# Tuning a nanobody against a MoaD/ThiS family protein

The target is a MoaD/ThiS family protein from unclassified Spirochaetota, or possibly one domain of it.

Target sequence: MRREINITIKYYSGIARELGLEGYDSAKGVVLTVRAGTRLRTVLRRAGLRRLARYSYFRGGERISAWRVLKDRDEVSCLKPSGGG

Starting nanobody, numbered sequentially rather than by an antibody scheme: QVQLVESGGGVVQPGRSLRLSCAASGSISDLVIMGWYRQAPGKQRELVASIKIIFDLANYADSVKGRFTISRDNSKNTMYLQMNSLKPEDTAVYYCYAIDADFPGPPTDPDYAYWGQGTQVTVSS

Modelled complex:
């Protein structure tokens, strides 16, 4: 029996526009409901994001891996590195 | 590795309603987009409606806005197209499509989609 959790993904660097998210507010991000035990990469792939190694991910100011298991109320920022294309 | 089966097409009079279903099976856990295209005789296939699954965000062609509604039932892995106020110009074969996370090109490009076989909708007086 798997419970669900709520997380927030904040997309920066124009990523929300690339994903076609009209009306996106970067101050609020996107709130998503996923099963407990879901990894960040699973959420990002289902959002349509590709080449996950090209992005930086942060939780609480700490850089994290896309393989990290998400916890309830996690807020994750997703950015493109300034020097990377 | 995704199979899509449409149902619900038929012949109806103008002003009536139909509900199309698209049952998805196979490797469906990582679908990004599902939706409907249609193709009328002598015309090119056109997008009708789509949904970005994880965001539950629908998009509609201008010609169907306000009349058609796309929805999903996650427990049945089924997508629906409710078609109200049908007009003769809605006559077409309707195709369900899906794009998964492993697509090689842009996520909205139908060349990388899985397709159903289509269901005929005919609106005539």
């Amino acid at each position: 029996m798997r419970r669900e959790i709520n997380i927030t993904i904040k997309y920066y660097s124009g990523i929300a526009r690339e994903l076609g998210l009209e009306g996106y507010d970067s101050a609020k991000g996107v709130v998503l409901t996923v099963r407990a035990g879901t990894r960040l990469r699973t959420v990002l792939r289902r959002a349509g994001l590709r080449r996950l190694a090209r992005y930086s991910y942060f939780r609480g100011g700490e850089r994290i891996s896309a393989w990290r298991v998400l916890k309830d109320r996690d807020e994750v920022s997703c950015l493109k590195p300034s020097g990377g294309g | 590795q995704v199979q899509l089966v449409e149902s619900g097409g038929g012949v109806v009079q103008p002003g009536r309603s139909l509900r199309l279903s698209c049952a998805a099976s196979g490797s469906i856990s990582d679908l990004v987009i599902m939706g409907w295209y249609r193709q009328a005789p002598g015309k090119q296939r056109e997008l009708v409606a789509s949904i970005k699954i994880i965001f539950d965000l629908a998009n509609y062609a201008d010609s169907v806005k306000g009349r058609f509604t796309i929805s999903r039932d996650n427990s049945k892995n089924t997508m629906y197209l409710q078609m109200n106020s049908l007009k003769p110009e809605d006559t077409a074969v309707y195709y369900c499509y899906a794009i998964d996370a492993d697509f090689p090109g842009p996520p909205t490009d139908p060349d990388y989609a899985y397709w159903g076989q289509g269901t005929q909708v005919t609106v005539s007086s």

Every structure and every effect on binding described here comes from computation, not from experiment.

## Round 1: V32Y + K52I + F103L

V32Y + K52I + F103L ranks far worse than the starting nanobody, which remains the template, meaning the best design so far. In the template, V32 of CDR1 rests against target R46, K52 of CDR2 against target G20, and F103 of CDR3 against target R50. The variant cannot be placed reliably on the target, so its contacts are unknown. Added bulk at 32 or lost charge at 52 might matter, but the three replacements cannot be judged separately.

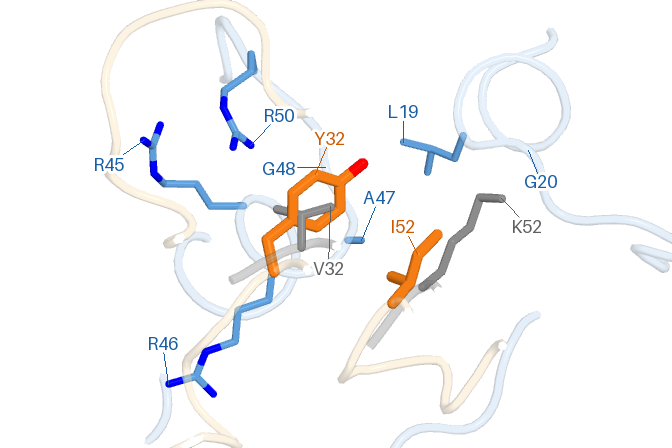
V32Y and K52I near target G20, R45, R46 and R50, with old side chains in gray, new ones in orange and target residues in blue. Only one of the repeated predictions is pictured each time, with dashes for its possible hydrogen bonds; the text counts only contacts that most of the models share.

## Round 2: F55I

On its own, F55I is predicted to diminish binding sharply. The template's F55, in CDR2, lies against a hydrophobic patch formed by target L21, V30 and A47. With isoleucine there, no dependable model of the complex emerges. Both side chains are nonpolar, so the patch probably calls for the reach and flat face of an aromatic ring. The template keeps F55.

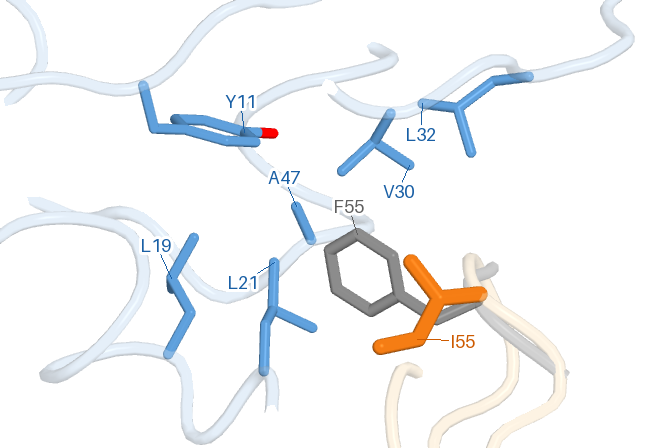
F55I overlaid on the template's pose, with target L21, V30, L32 and A47.

## Round 3: A101P

A101P, in CDR3, is predicted to be advantageous and becomes the template. Alanine simply leans on target R45. Proline keeps that contact and adds hydrogen bonds from its backbone to target R45 and R50. Farther along the loop, binder P107 now meets target G48, while binder P104 gives up its backbone hydrogen bond to R50.

Proline has no backbone NH to donate, so its part in these bonds is to offer a carbonyl oxygen. Its ring restricts the main chain and may hold that oxygen where the arginines can reach it.

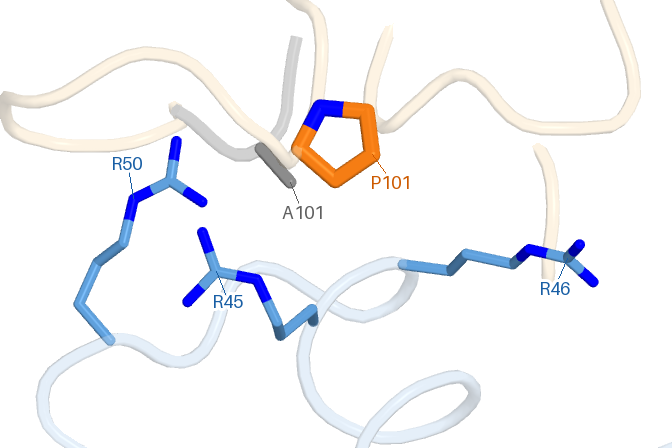
A101P beside target R45, R46 and R50.

## Round 4: V32I + F55E + D100R

The combination V32I + F55E + D100R ranks far below the template and is dropped. In the template, V32 touches target R46, F55 covers target L21, V30, L32 and A47, and the backbone of D100 hydrogen-bonds to target R50. The variant's position on the target is uncertain. Glutamate would bring a charge onto the hydrophobic patch, and arginine would add positive charge near R50. Either could contribute to the loss.

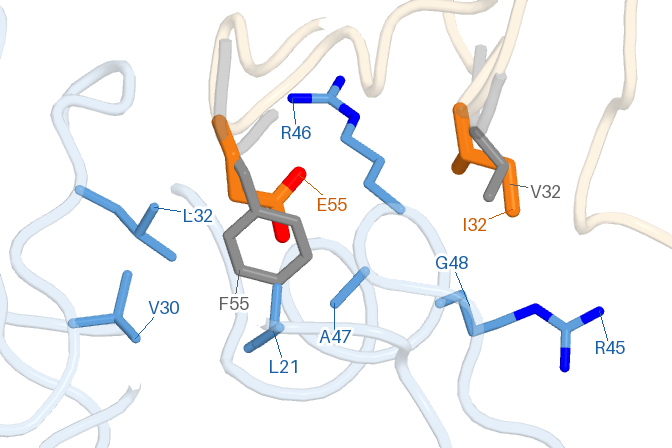
F55E and V32I overlaid on the template's pose, with target L21, V30, L32, R46 and A47.

## Round 5: S29G + I54T + P101N

S29G + I54T + P101N is predicted to be highly damaging, leaving the template unchanged. Binder S29 only grazes target R46, but I54 in CDR2 nestles among target L32, V43, R46 and A47, and P101 engages target R45 and R50. No trustworthy arrangement is found for the variant. Threonine would shrink a hydrophobic contact and make it more polar, while glycine and asparagine could loosen their loops. Their individual effects are unresolved.

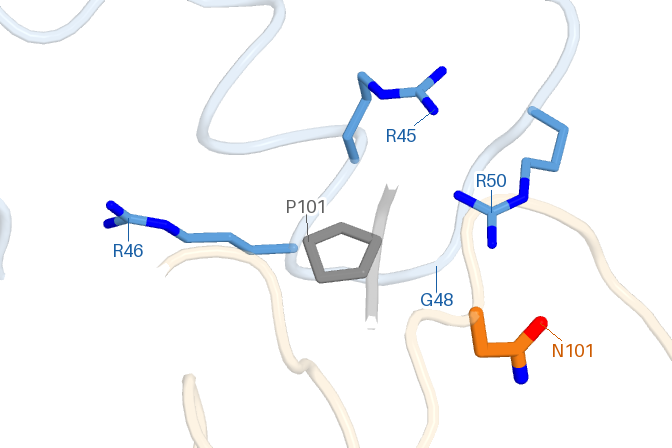
P101N overlaid on the template's pose, with target R45, R46, G48 and R50.

## Round 6: G105E

G105E ranks worse and is not kept. Glycine at this CDR3 position just brushes target R50, and glutamate does the same, forming no salt bridge despite its complementary charge. The contacts do not explain the decline. One possibility is that the loop relies on backbone angles that glycine adopts more easily than other residues.

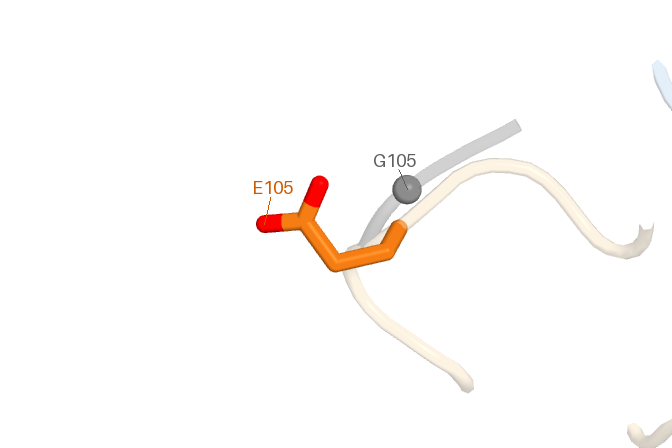
G105E, with no target residue close enough to be drawn.

## Round 7: F55Y

F55Y is predicted to boost binding, and the template takes it on. Tyrosine preserves the ring's contacts with target L21, V30, L32 and A47. It also packs against target Y11 and forms hydrogen bonds to that residue and to the backbone of A47. Elsewhere, binder P101 loses its backbone hydrogen bond to target R45.

Read alongside F55I, this suggests a site that favors an aromatic ring and has polar partners at its rim. Tyrosine serves both needs, since its hydroxyl can donate and accept hydrogen bonds.

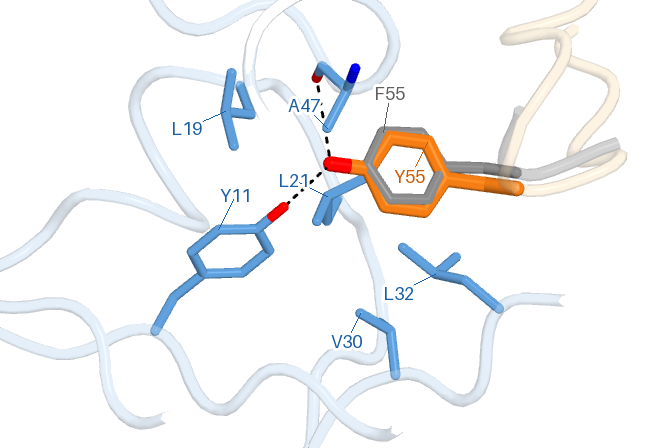
F55Y among target Y11, L21, V30, L32 and A47.

## Round 8: I54E + Y55V + D102W

A large drop in binding is predicted for I54E + Y55V + D102W, so the template stands. There, I54 and Y55 together cover the target's hydrophobic patch, and D102 in CDR3 forms a salt bridge with target R45. The variant has no credible placement. It puts a charge at 54, removes the ring and hydroxyl at 55, and swaps the acid at 102 for a bulky indole. The CDR2 changes look unfavorable chemically, though neither is isolated here.

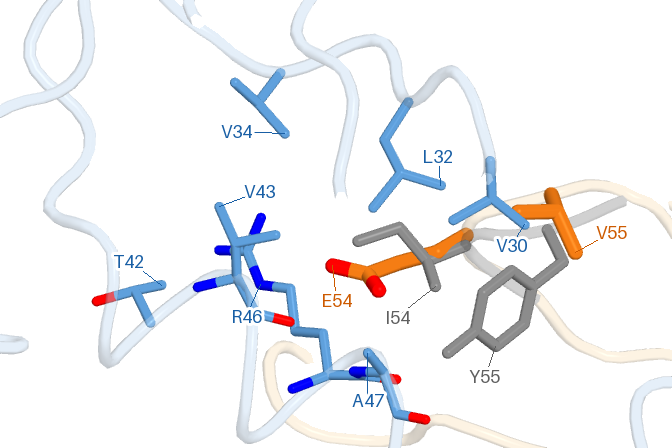
Y55V and I54E overlaid on the template's pose, with target V30, L32, V43, R46 and A47.

## Round 9: V32I + Y55T + P101D

V32I + Y55T + P101D ranks much worse and is set aside. It alters the template's V32 contact with target R46, the Y55 network around target Y11 and A47, and the P101 contacts with target R45 and R50. How the variant would sit is unclear. Threonine has a hydroxyl but is probably too short to stand in for tyrosine, and aspartate lacks proline's rigidity. The share due to each replacement is unknown.

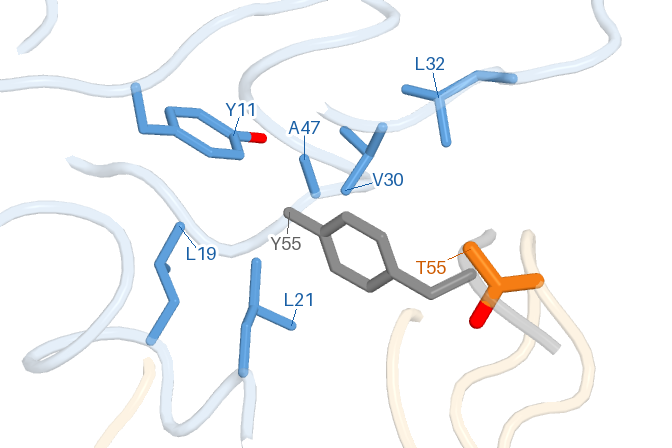
Y55T overlaid on the template's pose, with target Y11, L21, V30, L32 and A47.

## Round 10: K52E

The single replacement K52E is predicted to be severely damaging, and lysine stays. In the template, K52 makes only glancing contact with target L19, G20 and L21, yet with glutamate the complex can no longer be modelled with confidence. Such light contacts do not account for the effect. Lysine may support the shape of CDR2, or its charge may suit the target loop that also carries E22.

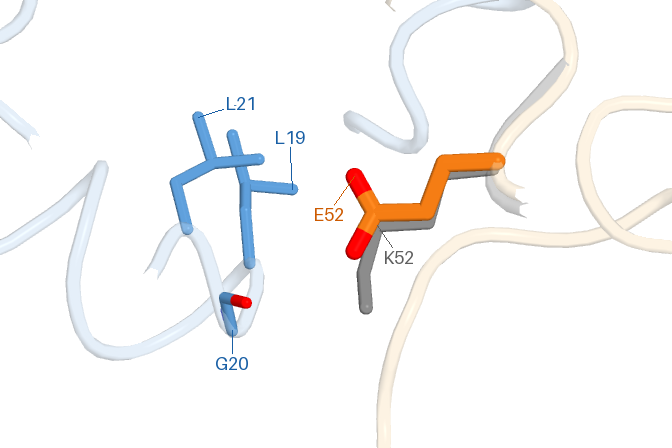
K52E overlaid on the template's pose, with target L19, G20 and L21.

## Round 11: I99V + D102N + F103S

Together, the CDR3 replacements I99V + D102N + F103S rank better and give a new template. Position 99 stays at the fringe of target R50. N102 loses the aspartate's salt bridge and only skims target R45, while S103 retains the backbone hydrogen bond that phenylalanine made to R50. Binder S29 and G105 gain backbone hydrogen bonds to target R46 and R50 respectively, and binder D30 loses a salt bridge with R46.

The design thus improves while giving up salt bridges. Smaller side chains may let the main chain settle against the arginines, although no one replacement can be credited.

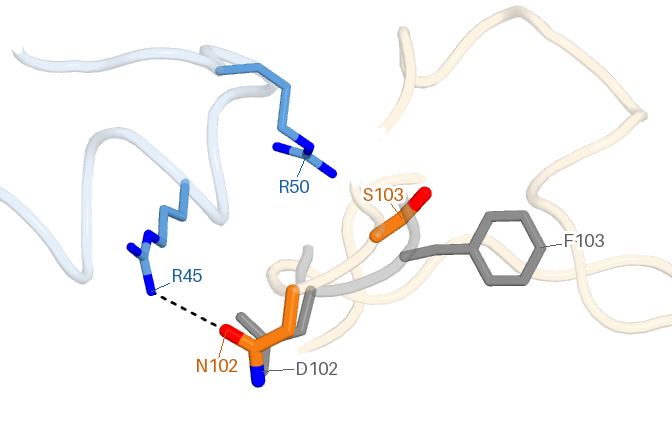
F103S and D102N beside target R45 and R50.

## Round 12: D100F + P101I + P107Y

D100F + P101I + P107Y is predicted to diminish binding greatly and is not carried forward. F100 has no lasting contact with the target, whereas the backbone of D100 hydrogen-bonds to target R50. I101 still lies against target R45 and gains a backbone hydrogen bond to it, but loses proline's contact with target R46. Y107 keeps the contact with target G48 and extends to R50. Binder V32 also comes away from R46.

Replacing two prolines and an aspartate together may reshape CDR3 at a cost that the new contacts cannot repay.

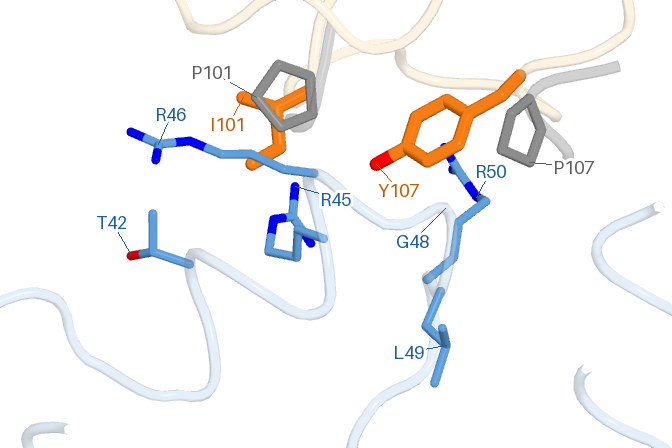
P101I and P107Y near target R45, R46, G48 and R50.

## Round 13: D56N

D56N is predicted to be tolerated, ranking about level with the template, which keeps aspartate. Neither side chain makes a persistent contact with the target. Although this CDR2 position directly follows Y55, its charge appears to matter little.

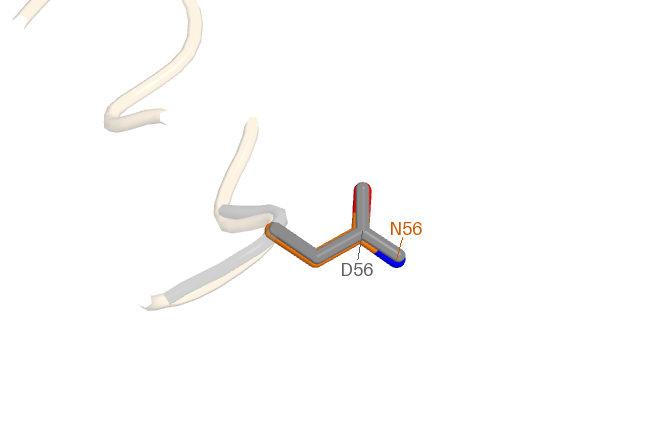
D56N, with no target residue near enough to be shown.

## Round 14: L31H + V32N + P107G

With L31H + V32N + P107G, the design ranks far worse, and the template is retained. Histidine at 31, like leucine, hardly reaches target R46. N32 keeps valine's contact with R46 and adds a hydrogen bond to the backbone of target R45. G107 gives up proline's packing on target G48 and only grazes G48 and R50.

A new hydrogen bond does not guarantee a better design. A more flexible CDR3 could outweigh it, but the changes in CDR1 may also carry a cost.

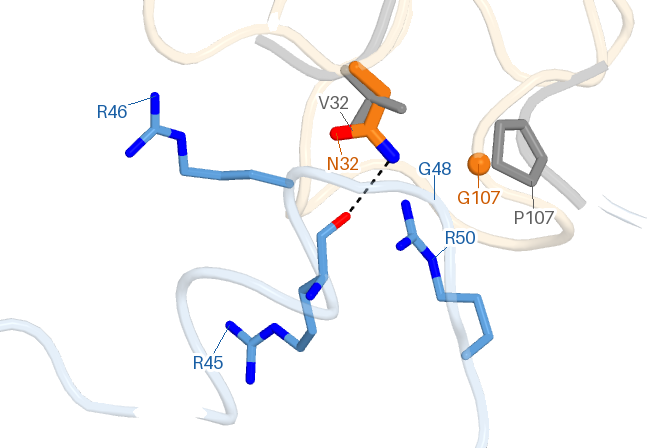
V32N and P107G near target R45, R46, G48 and R50.

## Round 15: V32T + D56N + A58T

V32T + D56N + A58T is predicted to be advantageous, and all three replacements enter the template. T32 still rests on target R46 and adds hydrogen bonds to the backbone of target R45 and to target R50. Binder P107 gains packing against R50. Positions 56 and 58 in CDR2 have no stable target contact before or after.

Threonine has nearly the shape of valine, so it can fill the same space while supplying a hydroxyl. That makes V32T a plausible contributor, especially as D56N alone changes little, but an indirect effect of A58T cannot be excluded.

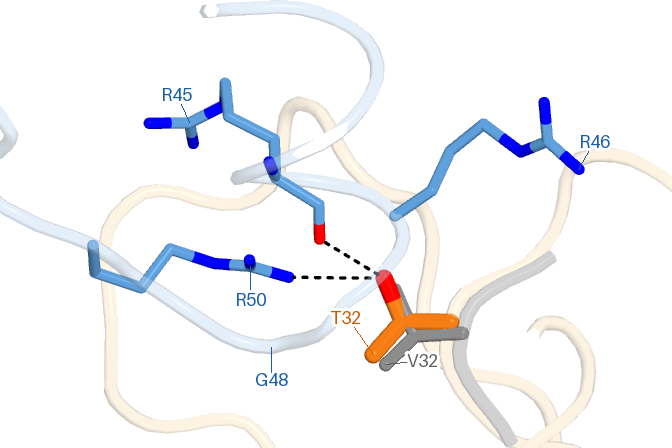
V32T beside target R45, R46, G48 and R50.

## Round 16: S29Y + L57R + S103D

Binding is predicted to diminish steeply with S29Y + L57R + S103D, and the template is unchanged. In it, the backbone of S29 hydrogen-bonds to target R46, L57 in CDR2 lies against target L21, and the backbone of S103 bonds to target R45 and R50. The variant yields no convincing complex. Arginine would put a charge at a hydrophobic contact, and replacing the serines might disturb the main chain, but the cause cannot be singled out.

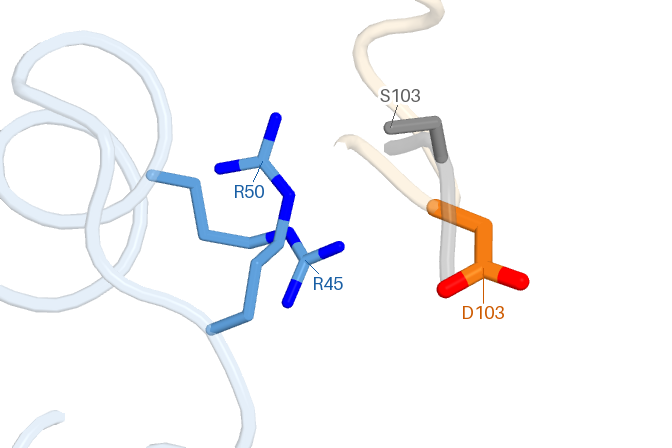
S103D overlaid on the template's pose, with target R45 and R50.

## The resulting design

The best design is the template from round 15, carrying V32T + F55Y + D56N + A58T + I99V + A101P + D102N + F103S. It ranks far better than the starting nanobody, and its interface is predicted with confidence.

Final sequence: QVQLVESGGGVVQPGRSLRLSCAASGSISDLTIMGWYRQAPGKQRELVASIKIIYNLTNYADSVKGRFTISRDNSKNTMYLQMNSLKPEDTAVYYCYAVDPNSPGPPTDPDYAYWGQGTQVTVSS

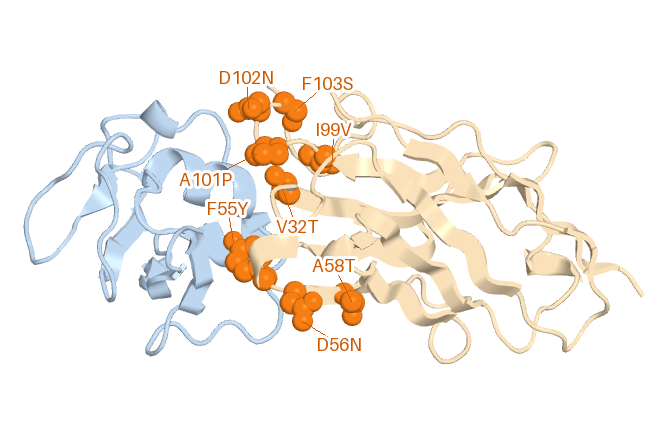
The final complex, with the target in pale blue, the binder in pale orange and side chains that differ from the start as orange spheres.

## What this target wants from a binder

On the target's hydrophobic patch, the predictions favor nonpolar side chains from CDR2. Binder I54 lies against target L32, R46 and A47, and binder L57 against target L21. Position 55 is best served by tyrosine, which covers the patch and hydrogen-bonds to target Y11 and the backbone of A47.

Around target R45, R46 and R50, the predictions favor well-placed backbone groups and compact side chains. Binder S29, D100, P101, N102, S103 and G105 all hydrogen-bond to these arginines through their main chain. Proline at 101 is supported by a single replacement, while the evidence for a small hydroxyl-bearing residue at 32 and for P107 against target G48 and R50 comes from combinations. Binder D30 adds a salt bridge with target R35.

The clearest things to avoid are losing the aromatic ring at 55 and placing glutamate at 52 or, less severely, at 105. Combinations that put polar or charged residues at 54 or 57, or remove the prolines at 101 or 107, also rank poorly. Despite the target's many arginines, the predictions favor loop fit over simply adding negative charge.